Editing a minibinder against a cyanobacterial transglutaminase-like protein

The surface covered by the binder lay near the N-terminus of the target, a transglutaminase-like domain-containing protein from Cyanobacteriota, and consisted mainly of one helix and the loop leading into it. All structures and effects described here came from computation, and none was measured in an experiment.

Target sequence: MNEYLQASPVIDWKHPAVLERAQQIEFAQQSAVTASQSGQNVVSESGQTERLAKLCFEWVRDQIAHSVDAQMNPVTCCASDVLKHRTGYCFAKSHLLAALLRANNIPAGFCYQRLSLNDQGTPYCLHGFNAVYLEAFGWYRLDPRGNREGINAQFTPPQEQLAYATTLAGEVDFDGILAEPLPMVIKALENHQEWDQALQNLPDLAPDQGKLYGLSPALKS

Starting binder, 65 residues: MRLDLEELKKYEPRRLPSLFGRKRYIYRLPDGEVAVLIEGNGFHRIYYFTEEEAREFERIAEELR

In silico complex, binder last:
């Protein structure tokens, strides 16, 4: 658990702006709890953690524009830059979500899928998202990518509702929850300033290569 | 070491410029850790930093004010 709470250069949750955002979200959660309890509904400590995780998720999902959807520069990577520019690829948005969760003492990690870029098989690329540790459910996966027509990611533990399903041959839903983003993902985000250049150079991880990083293909997908 | 707010305030703080209406203080602790206290209306959080992390926090906090 401790490794899923640590700050790092990319998950830089000790940055003053990131801490401030995390606390603004926590304060909003406390205001909602106070209003709810006036209706005779007492929220347990684990229920308050779930609500805070939901608010962090919804904030990132909704307030950080996906780089491709919004056609926004720069390409961001570390959590404080994602927050500053209010834009990022799926990977970068997952970095900010982990930072906000960890700043609120909620363990968070990184998950990946391998998806077809064109829904026709080759080429493939990674999609990045998160897992959060919830006392009542254990590790729960959530996807702050951003919603639009055909994409409806939600926070509904214990049932997952991610942005994408893995349905084609060659697509993989990787098992495993990393404490740090994949180095190849960090490199891809840091090597490009322009969103459309990054789009042409998205990282991929073949199904059998994931085990070098503690990722393995889910048997049913 | 984890301290509650009453115990933490027994040490001498350095106050940093406020950010978004939040007051921020740095406390150096005997075990070599640095506690960063952030206070707002009706809430507070205490974070534990290394000295290096605290210096970087201070530098950035001065820039953001």
């Amino acid at each position: 658990m401790n490794e899923y709470l640590q700050a790092s250069p990319v998950i830089d949750w000790k940055h003053p702006a990131v801490l401030e955002r995390a606390q603004q979200i926590e304060f909003a959660q406390q205001s909602a709890v106070t209003a709810s309890q006036s209706g005779q509904n007492v929220v347990s400590e684990s229920g308050q953690t779930e609500r805070l995780a939901k608010l962090c998720f919804e904030w990132v999902r909704d307030q950080i524009a996906h780089s491709v959807d919004a056609q926004m520069n720069p390409v961001t990577c570390c959590a404080s830059d994602v927050l500053k520019h209010r834009t990022g690829y799926c990977f970068a948005k997952s970095h900010l979500l982990a930072a906000l969760l960890r700043a609120n003492n909620i363990p968070a990690g990184f998950c990946y899928q391998r998806l077809s870029l064109n829904d026709q098989g080759t080429p493939y690329c990674l999609h990045g998202f998160n897992a959060v540790y919830l006392e009542a459910f254990g590790w729960y996966r959530l996807d702050p990518r951003g919603n639009r027509e055909g994409i409806n990611a939600q926070f509904t533990p214990p049932q997952e509702q991610l942005a994408y399903a893995t349905t084609l041959a060659g697509e993989v839903d990787f098992d495993g929850i990393l404490a740090e983003p994949l180095p190849m993902v960090i490199k891809a985000l840091e090597n490009h300033q322009e969103w459309d250049q990054a789009l042409q150079n998205l990282p991929d991880l073949a199904p059998d290569q994931g085990k070098l990083y503690g990722l393995s293909p889910a048997l049913k997908s | 070491m984890r301290l509650d707010l009453e115990e933490l305030k027994k040490y001498e703080p350095r106050r940093l410029p406020s950010l978004f209406g939040r007051k921020r203080y740095i406390y150096r602790l005997p075990d070599g850790e640095v506690a960063v206290l952030i206070e707002g209306n009706g809430f507070h959080r205490i974070y534990y930093f290394t000295e290096e992390e605290a210096r970087e926090f201070e530098r950035i906090a001065e820039e953001l004010r």

The starting design met the target's W13 to F27 with a loop, its second and third strands, and its second helix. Each mutant was made from the baseline, the best design at that point, and compared with it. Edits always refer to binder positions.

1. The mutant F49Y, F57W was predicted to diminish binding. In the baseline, F49 on the third strand lay against the target's K14, and F57 on the second helix covered the target's P16 and L19. Both edits enlarged an aromatic side chain, which may have crowded this region, but the mutant had no reliable pose from which to judge. The baseline stayed.

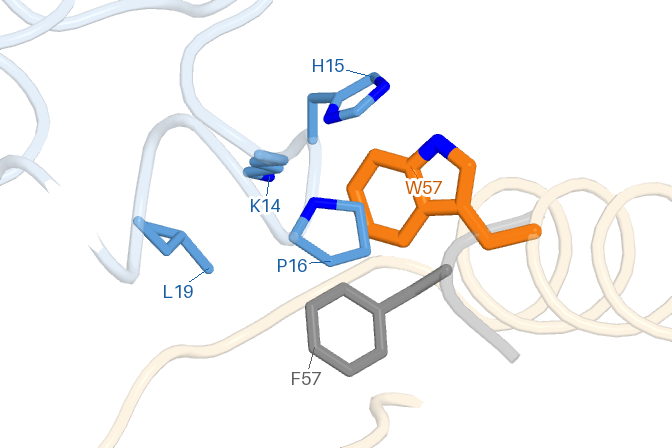
F57W near the target's K14, H15, P16 and L19, with the mutant overlaid on the earlier pose, the old side chain gray, the new one orange and target residues blue. In every panel, a dashed line is a polar contact in that particular model; the text counts only contacts that most of the models share.

2. F20Y with N41E was expected to enhance affinity greatly. In the binder's loop, F20 had rested on the target's E20, and tyrosine extended this contact to A17, while the binder's R22 stopped packing against E20. N41, in another loop, had only grazed the target's F27, and glutamate found no lasting contact. A ring with a polar tip plausibly suited this partly charged helix face, although the edits were not tested separately. Both entered the baseline.

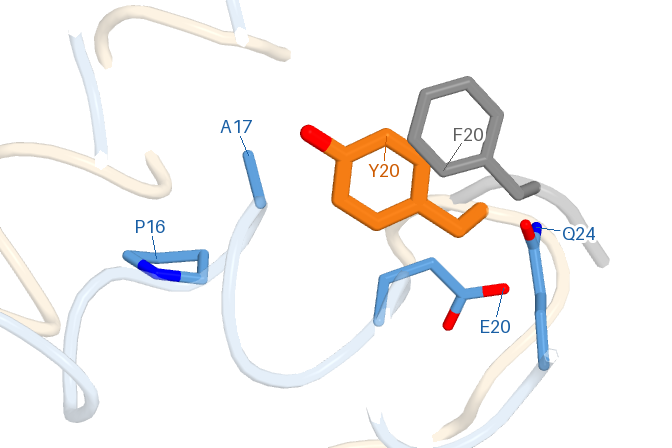
F20Y beside the target's P16, A17, E20 and Q24.

3. Y47H and F57K together were predicted to be severely damaging. Y47, on the third strand, had packed against the target's W13 and L19 and hydrogen-bonded to its Q23, while F57 had covered P16 and L19. No dependable pose emerged. A smaller polar ring and a charged chain were probably poor partners for these nonpolar residues, and neither was kept.

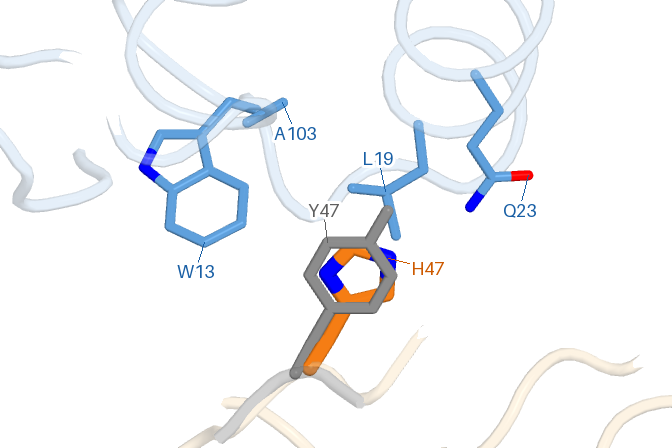
Y47H, overlaid on the earlier pose, with the target's W13, L19, Q23 and A103.

4. The edits I38V and R45V were predicted to diminish binding sharply. I38, on the second strand, had packed against the target's Q23, and R45, on the third, had formed a salt bridge with its E26. Both valines only brushed Q23, and the salt bridge was gone. The short side chains apparently could not span the gap from sheet to target helix. The baseline was unchanged.

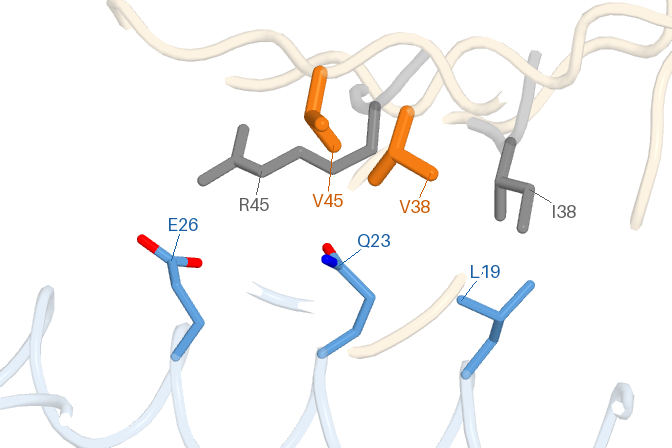
R45V and I38V facing the target's L19, Q23 and E26.

5. R22L with F43R was predicted to boost binding. R22, in the loop, had formed a salt bridge with the target's E20 and touched F27. Leucine instead packed against E20, Q23, Q24 and F27, and the backbone of binder residues 19, 20 and 22 now hydrogen-bonded to E20. On the third strand, F43 had contacted the target's Q23, whereas arginine lay along F27 and Q30. A closer fit of the loop may have outweighed the loss of the salt bridge and of a backbone hydrogen bond from the binder's Y48 to the target's K14. Both edits were carried forward.

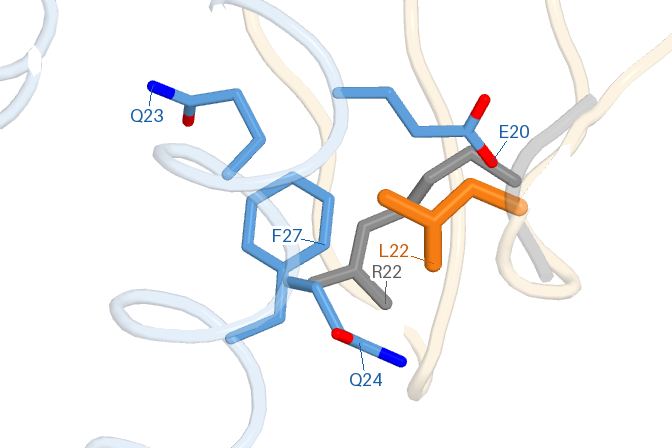
R22L against the target's E20, Q23, Q24 and F27, with the old binder overlaid on the new pose.

6. For Y20D with I38Y, a large reduction in affinity was expected. Y20 had packed against the target's E20, R21 and Q24, but aspartate kept only a hydrogen bond to Q24, and binder residues 19, 20 and 22 all lost their backbone bonds to E20. Y38 contacted the target's L19 and Q23, as isoleucine had. Removing the ring and placing a negative charge near E20 may have dislodged the loop, though the bulkier Y38 could have contributed. The mutant was dropped.

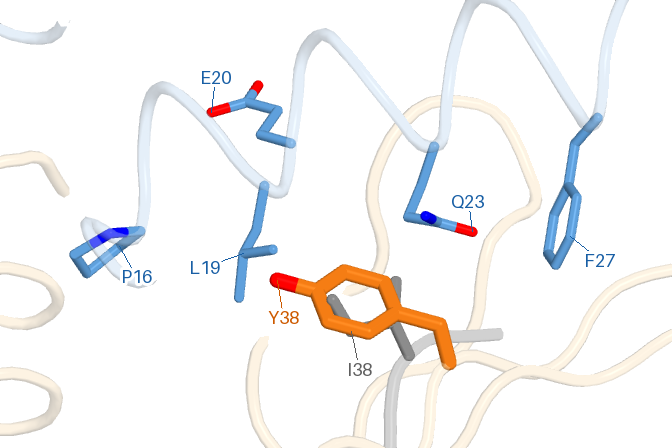
I38Y among the target's P16, L19, E20, Q23 and F27.

7. The pair R24M and I60M was predicted to be advantageous. R24, on the first strand, had contacted the target's P16, hydrogen-bonded to its backbone and formed a salt bridge with E20. Methionine retained only the packing on P16. On the second helix, M60 covered the target's H15 and P16 just as isoleucine had. Flexible nonpolar chains may have fitted the proline better, but the contacts, which were mostly lost or unchanged, did not explain the gain. This mutant became the baseline.

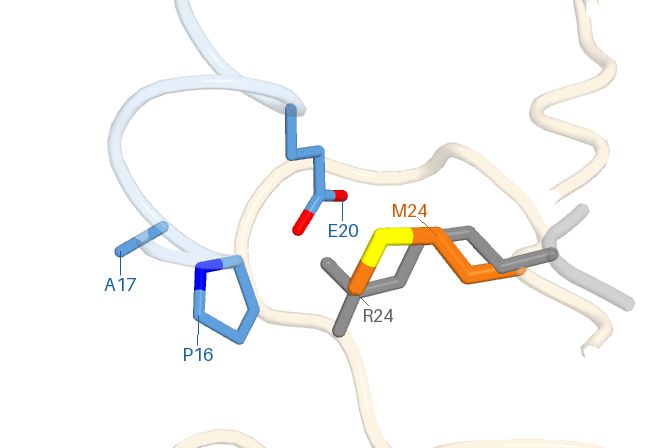
R24M next to the target's P16, A17 and E20.

8. G40V with E41L was predicted to be highly damaging. G40, on the second strand, and E41 had made only glancing contact around the target's F27, and both new side chains packed against that ring. However, the binder's L22 lost contact with the target's Q24 and F27, and Y20 lost A17. The new nonpolar contacts seemed to come at the expense of the loop's fit, and the edits were discarded.

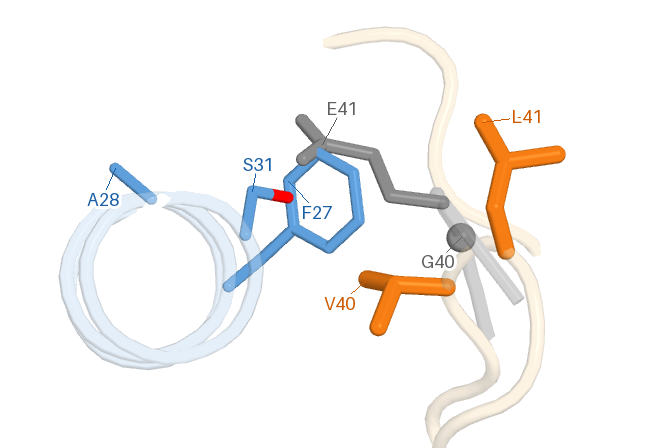
E41L and G40V near the target's F27, A28 and S31.

9. The mutant G40D, F57L was predicted to be tolerated, with binding essentially unchanged. Aspartate packed against the target's F27, so position 40 could evidently accept a side chain. Leucine only skimmed the target's K14, P16 and L19, which F57 had covered. The binder's M24, I38 and L64 picked up contacts, while its R43 lost hydrogen bonds to the target's T34 and the backbone of Q30. Gains and losses may have cancelled, and the baseline stood.

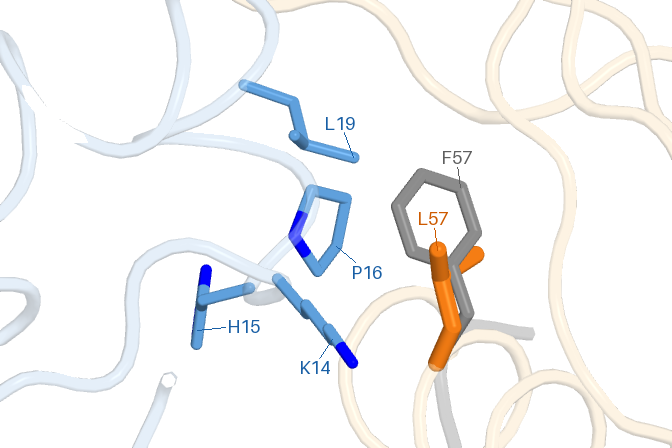
F57L with the target's K14, H15, P16 and L19.

10. S18Y combined with E41L was expected to reduce affinity. Loop position 18 stayed at the fringe of the target's E20 as either residue. Unlike glutamate, L41 packed against the target's F27 and A28, and its backbone hydrogen-bonded to S31. These added contacts did not account for the decline, although this was another unfavorable mutant carrying leucine at 41. It was not retained.

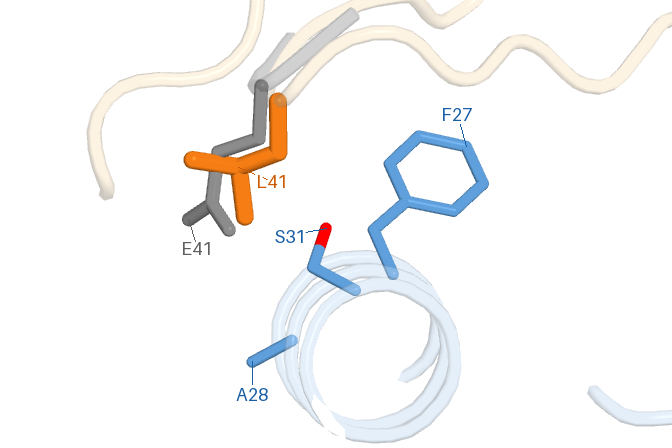
E41L alongside the target's F27, A28 and S31.

11. F49Y and E53D were together predicted to diminish binding. Y49 kept the packing of F49 on the target's K14 and added a hydrogen bond to its backbone. On the second helix, E53 had packed against K14 and formed a salt bridge with it, but the shorter aspartate held no stable contact. The new hydrogen bond may not have made up for the lost charge pair. The baseline remained.

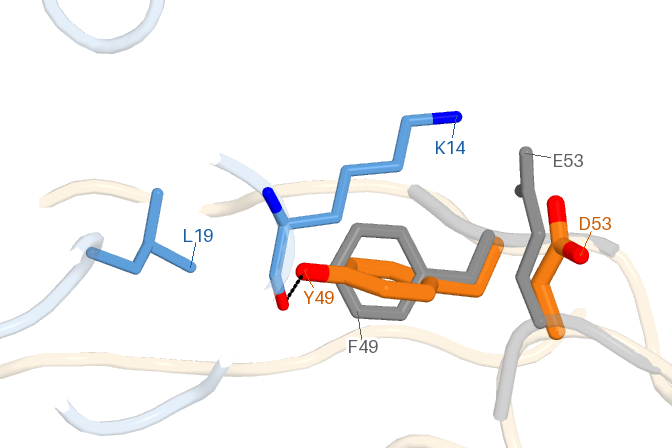
F49Y and E53D around the target's K14 and L19.

12. H44F with Y47F was expected to leave affinity about the same. Position 44, on the third strand, hardly reached the target's F27 before or after. F47 preserved the packing on the target's W13, L19 and Q23 but lacked tyrosine's hydrogen bonds to Q23 and the backbone of A103. This suggested that the ring mattered more than the hydroxyl. Neither edit was adopted.

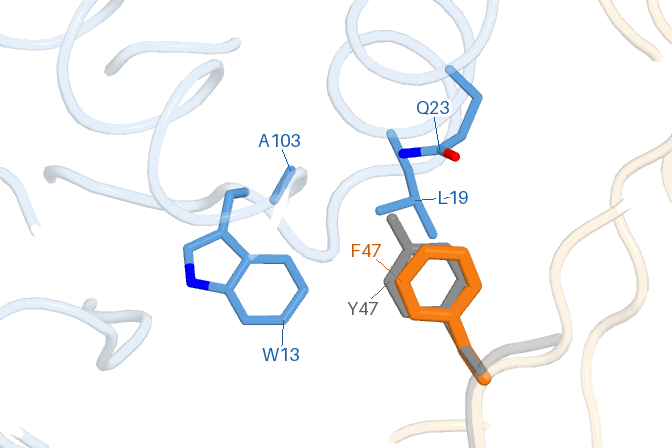
Y47F amid the target's W13, L19, Q23 and A103.

13. Y47F paired with E53D was predicted to be tolerated, without a gain. F47 again gave up the hydrogen bonds, and also contact with the target's W13, while staying on L19 and Q23. Here D53 kept the salt bridge to the target's K14, though not the packing. Aspartate was therefore not harmful in itself, and the decline in mutant 11 may have reflected F49Y or that particular combination. The baseline was kept.

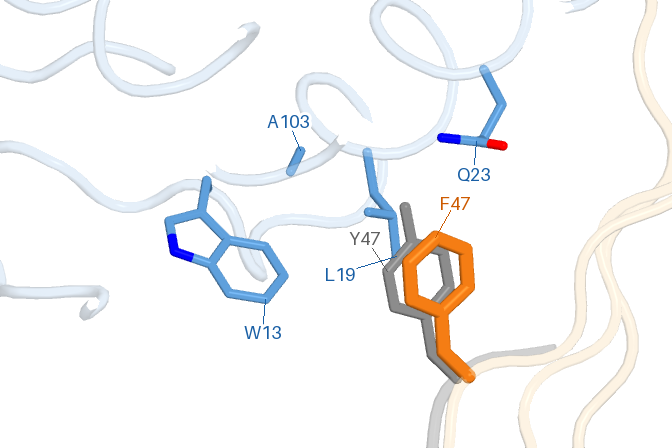
Y47F shown with the target's W13, L19, Q23 and A103.

14. The edits M24H and I38L were predicted to be damaging. H24 still touched the target's P16, L38 still touched its L19 and Q23, and both now also reached E20. The binder's R43 gained a hydrogen bond to the target's Q30, while F57 lost contact with K14. Crowding near E20 was possible, but the contacts gave no clear cause. The mutant was set aside.

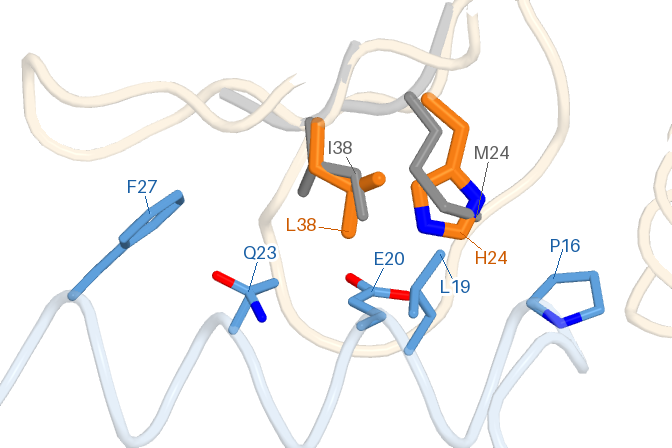
I38L and M24H by the target's P16, L19, E20, Q23 and F27.

15. Y20N with M60T was expected to reduce affinity. Y20 had spread over the target's A17, E20, R21 and L83. Asparagine packed only against E20 and Q24, with backbone hydrogen bonds to both. T60 still contacted the target's H15 and P16. As with aspartate, a small residue at position 20 covered less of the target, a plausible cause, though threonine may have shared in the loss. Neither edit went forward.

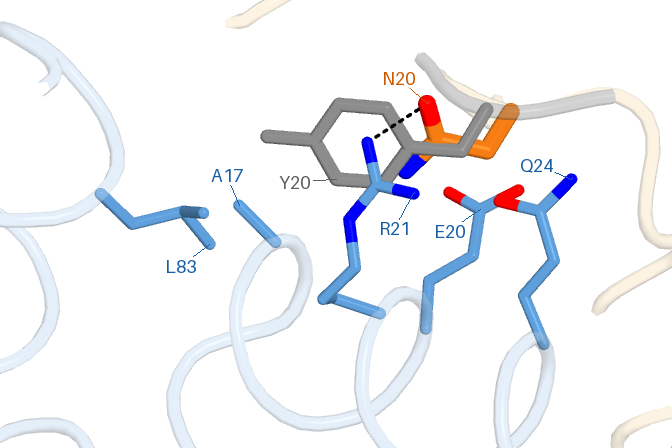
Y20N with the target's A17, E20, R21, Q24 and L83.

16. I38D with Y47M was predicted to diminish binding greatly. I38 and Y47 had both packed against the target's L19 and Q23, with Y47 also reaching W13 and A103. The mutant could not be placed with confidence. Putting a charge against leucine while removing the neighboring ring probably disrupted the center of the interface. The baseline stayed.

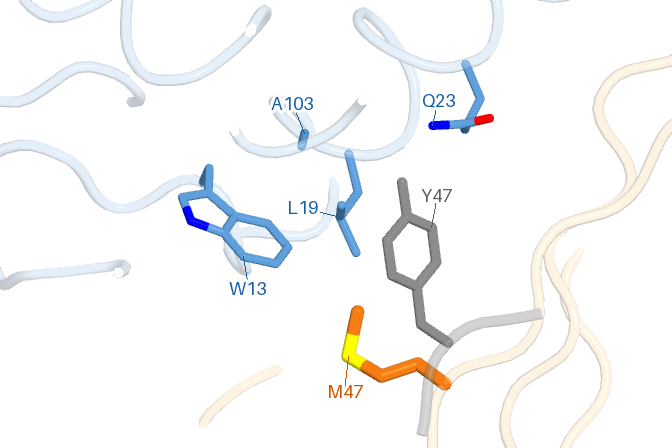
Y47M, overlaid on the earlier pose, near the target's W13, L19, Q23 and A103.

The best design overall was mutant 7, which carried F20Y, R22L, R24M, N41E, F43R and I60M. It had a confidently modelled interface and was predicted to bind far better than the starting design.

Final binder: MRLDLEELKKYEPRRLPSLYGLKMYIYRLPDGEVAVLIEGEGRHRIYYFTEEEAREFERMAEELR

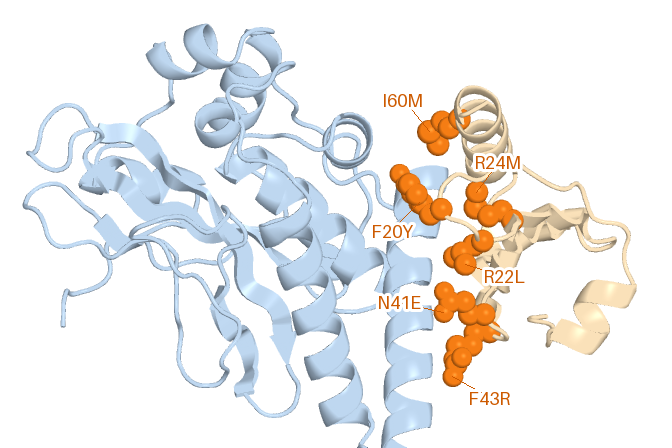
The final complex, with the target pale blue, the binder pale orange and the side chains that differ from the start as orange spheres.

Because edits came in pairs, the preferences at single positions remained inferences. The predictions favored a binder loop that held the target's E20 through backbone hydrogen bonds from residues 19 to 22, with tyrosine at 20 and leucine at 22 lying along the target helix. Over the target's W13, L19 and Q23, they favored isoleucine at binder position 38 and tyrosine or phenylalanine at 47. The target's H15 and P16 suited nonpolar cover from the binder's M24, F57 and M60, with leucine tolerated at 57, while its K14 suited phenylalanine at 49 and an acid at 53. Long arginines at 43 and 45 reached the target's F27, and R43 extended to the polar Q30, S31 and T34.

The changes to avoid, on these predictions, were small polar residues at 20, any of the tested replacements at 38, valine at 45, histidine or methionine at 47, tyrosine at 49, tryptophan or lysine at 57, and added nonpolar bulk at 40 and 41. Overall, the modelled target favored a close-fitting loop and well-matched packing over additional salt bridges or extra contacts at the rim.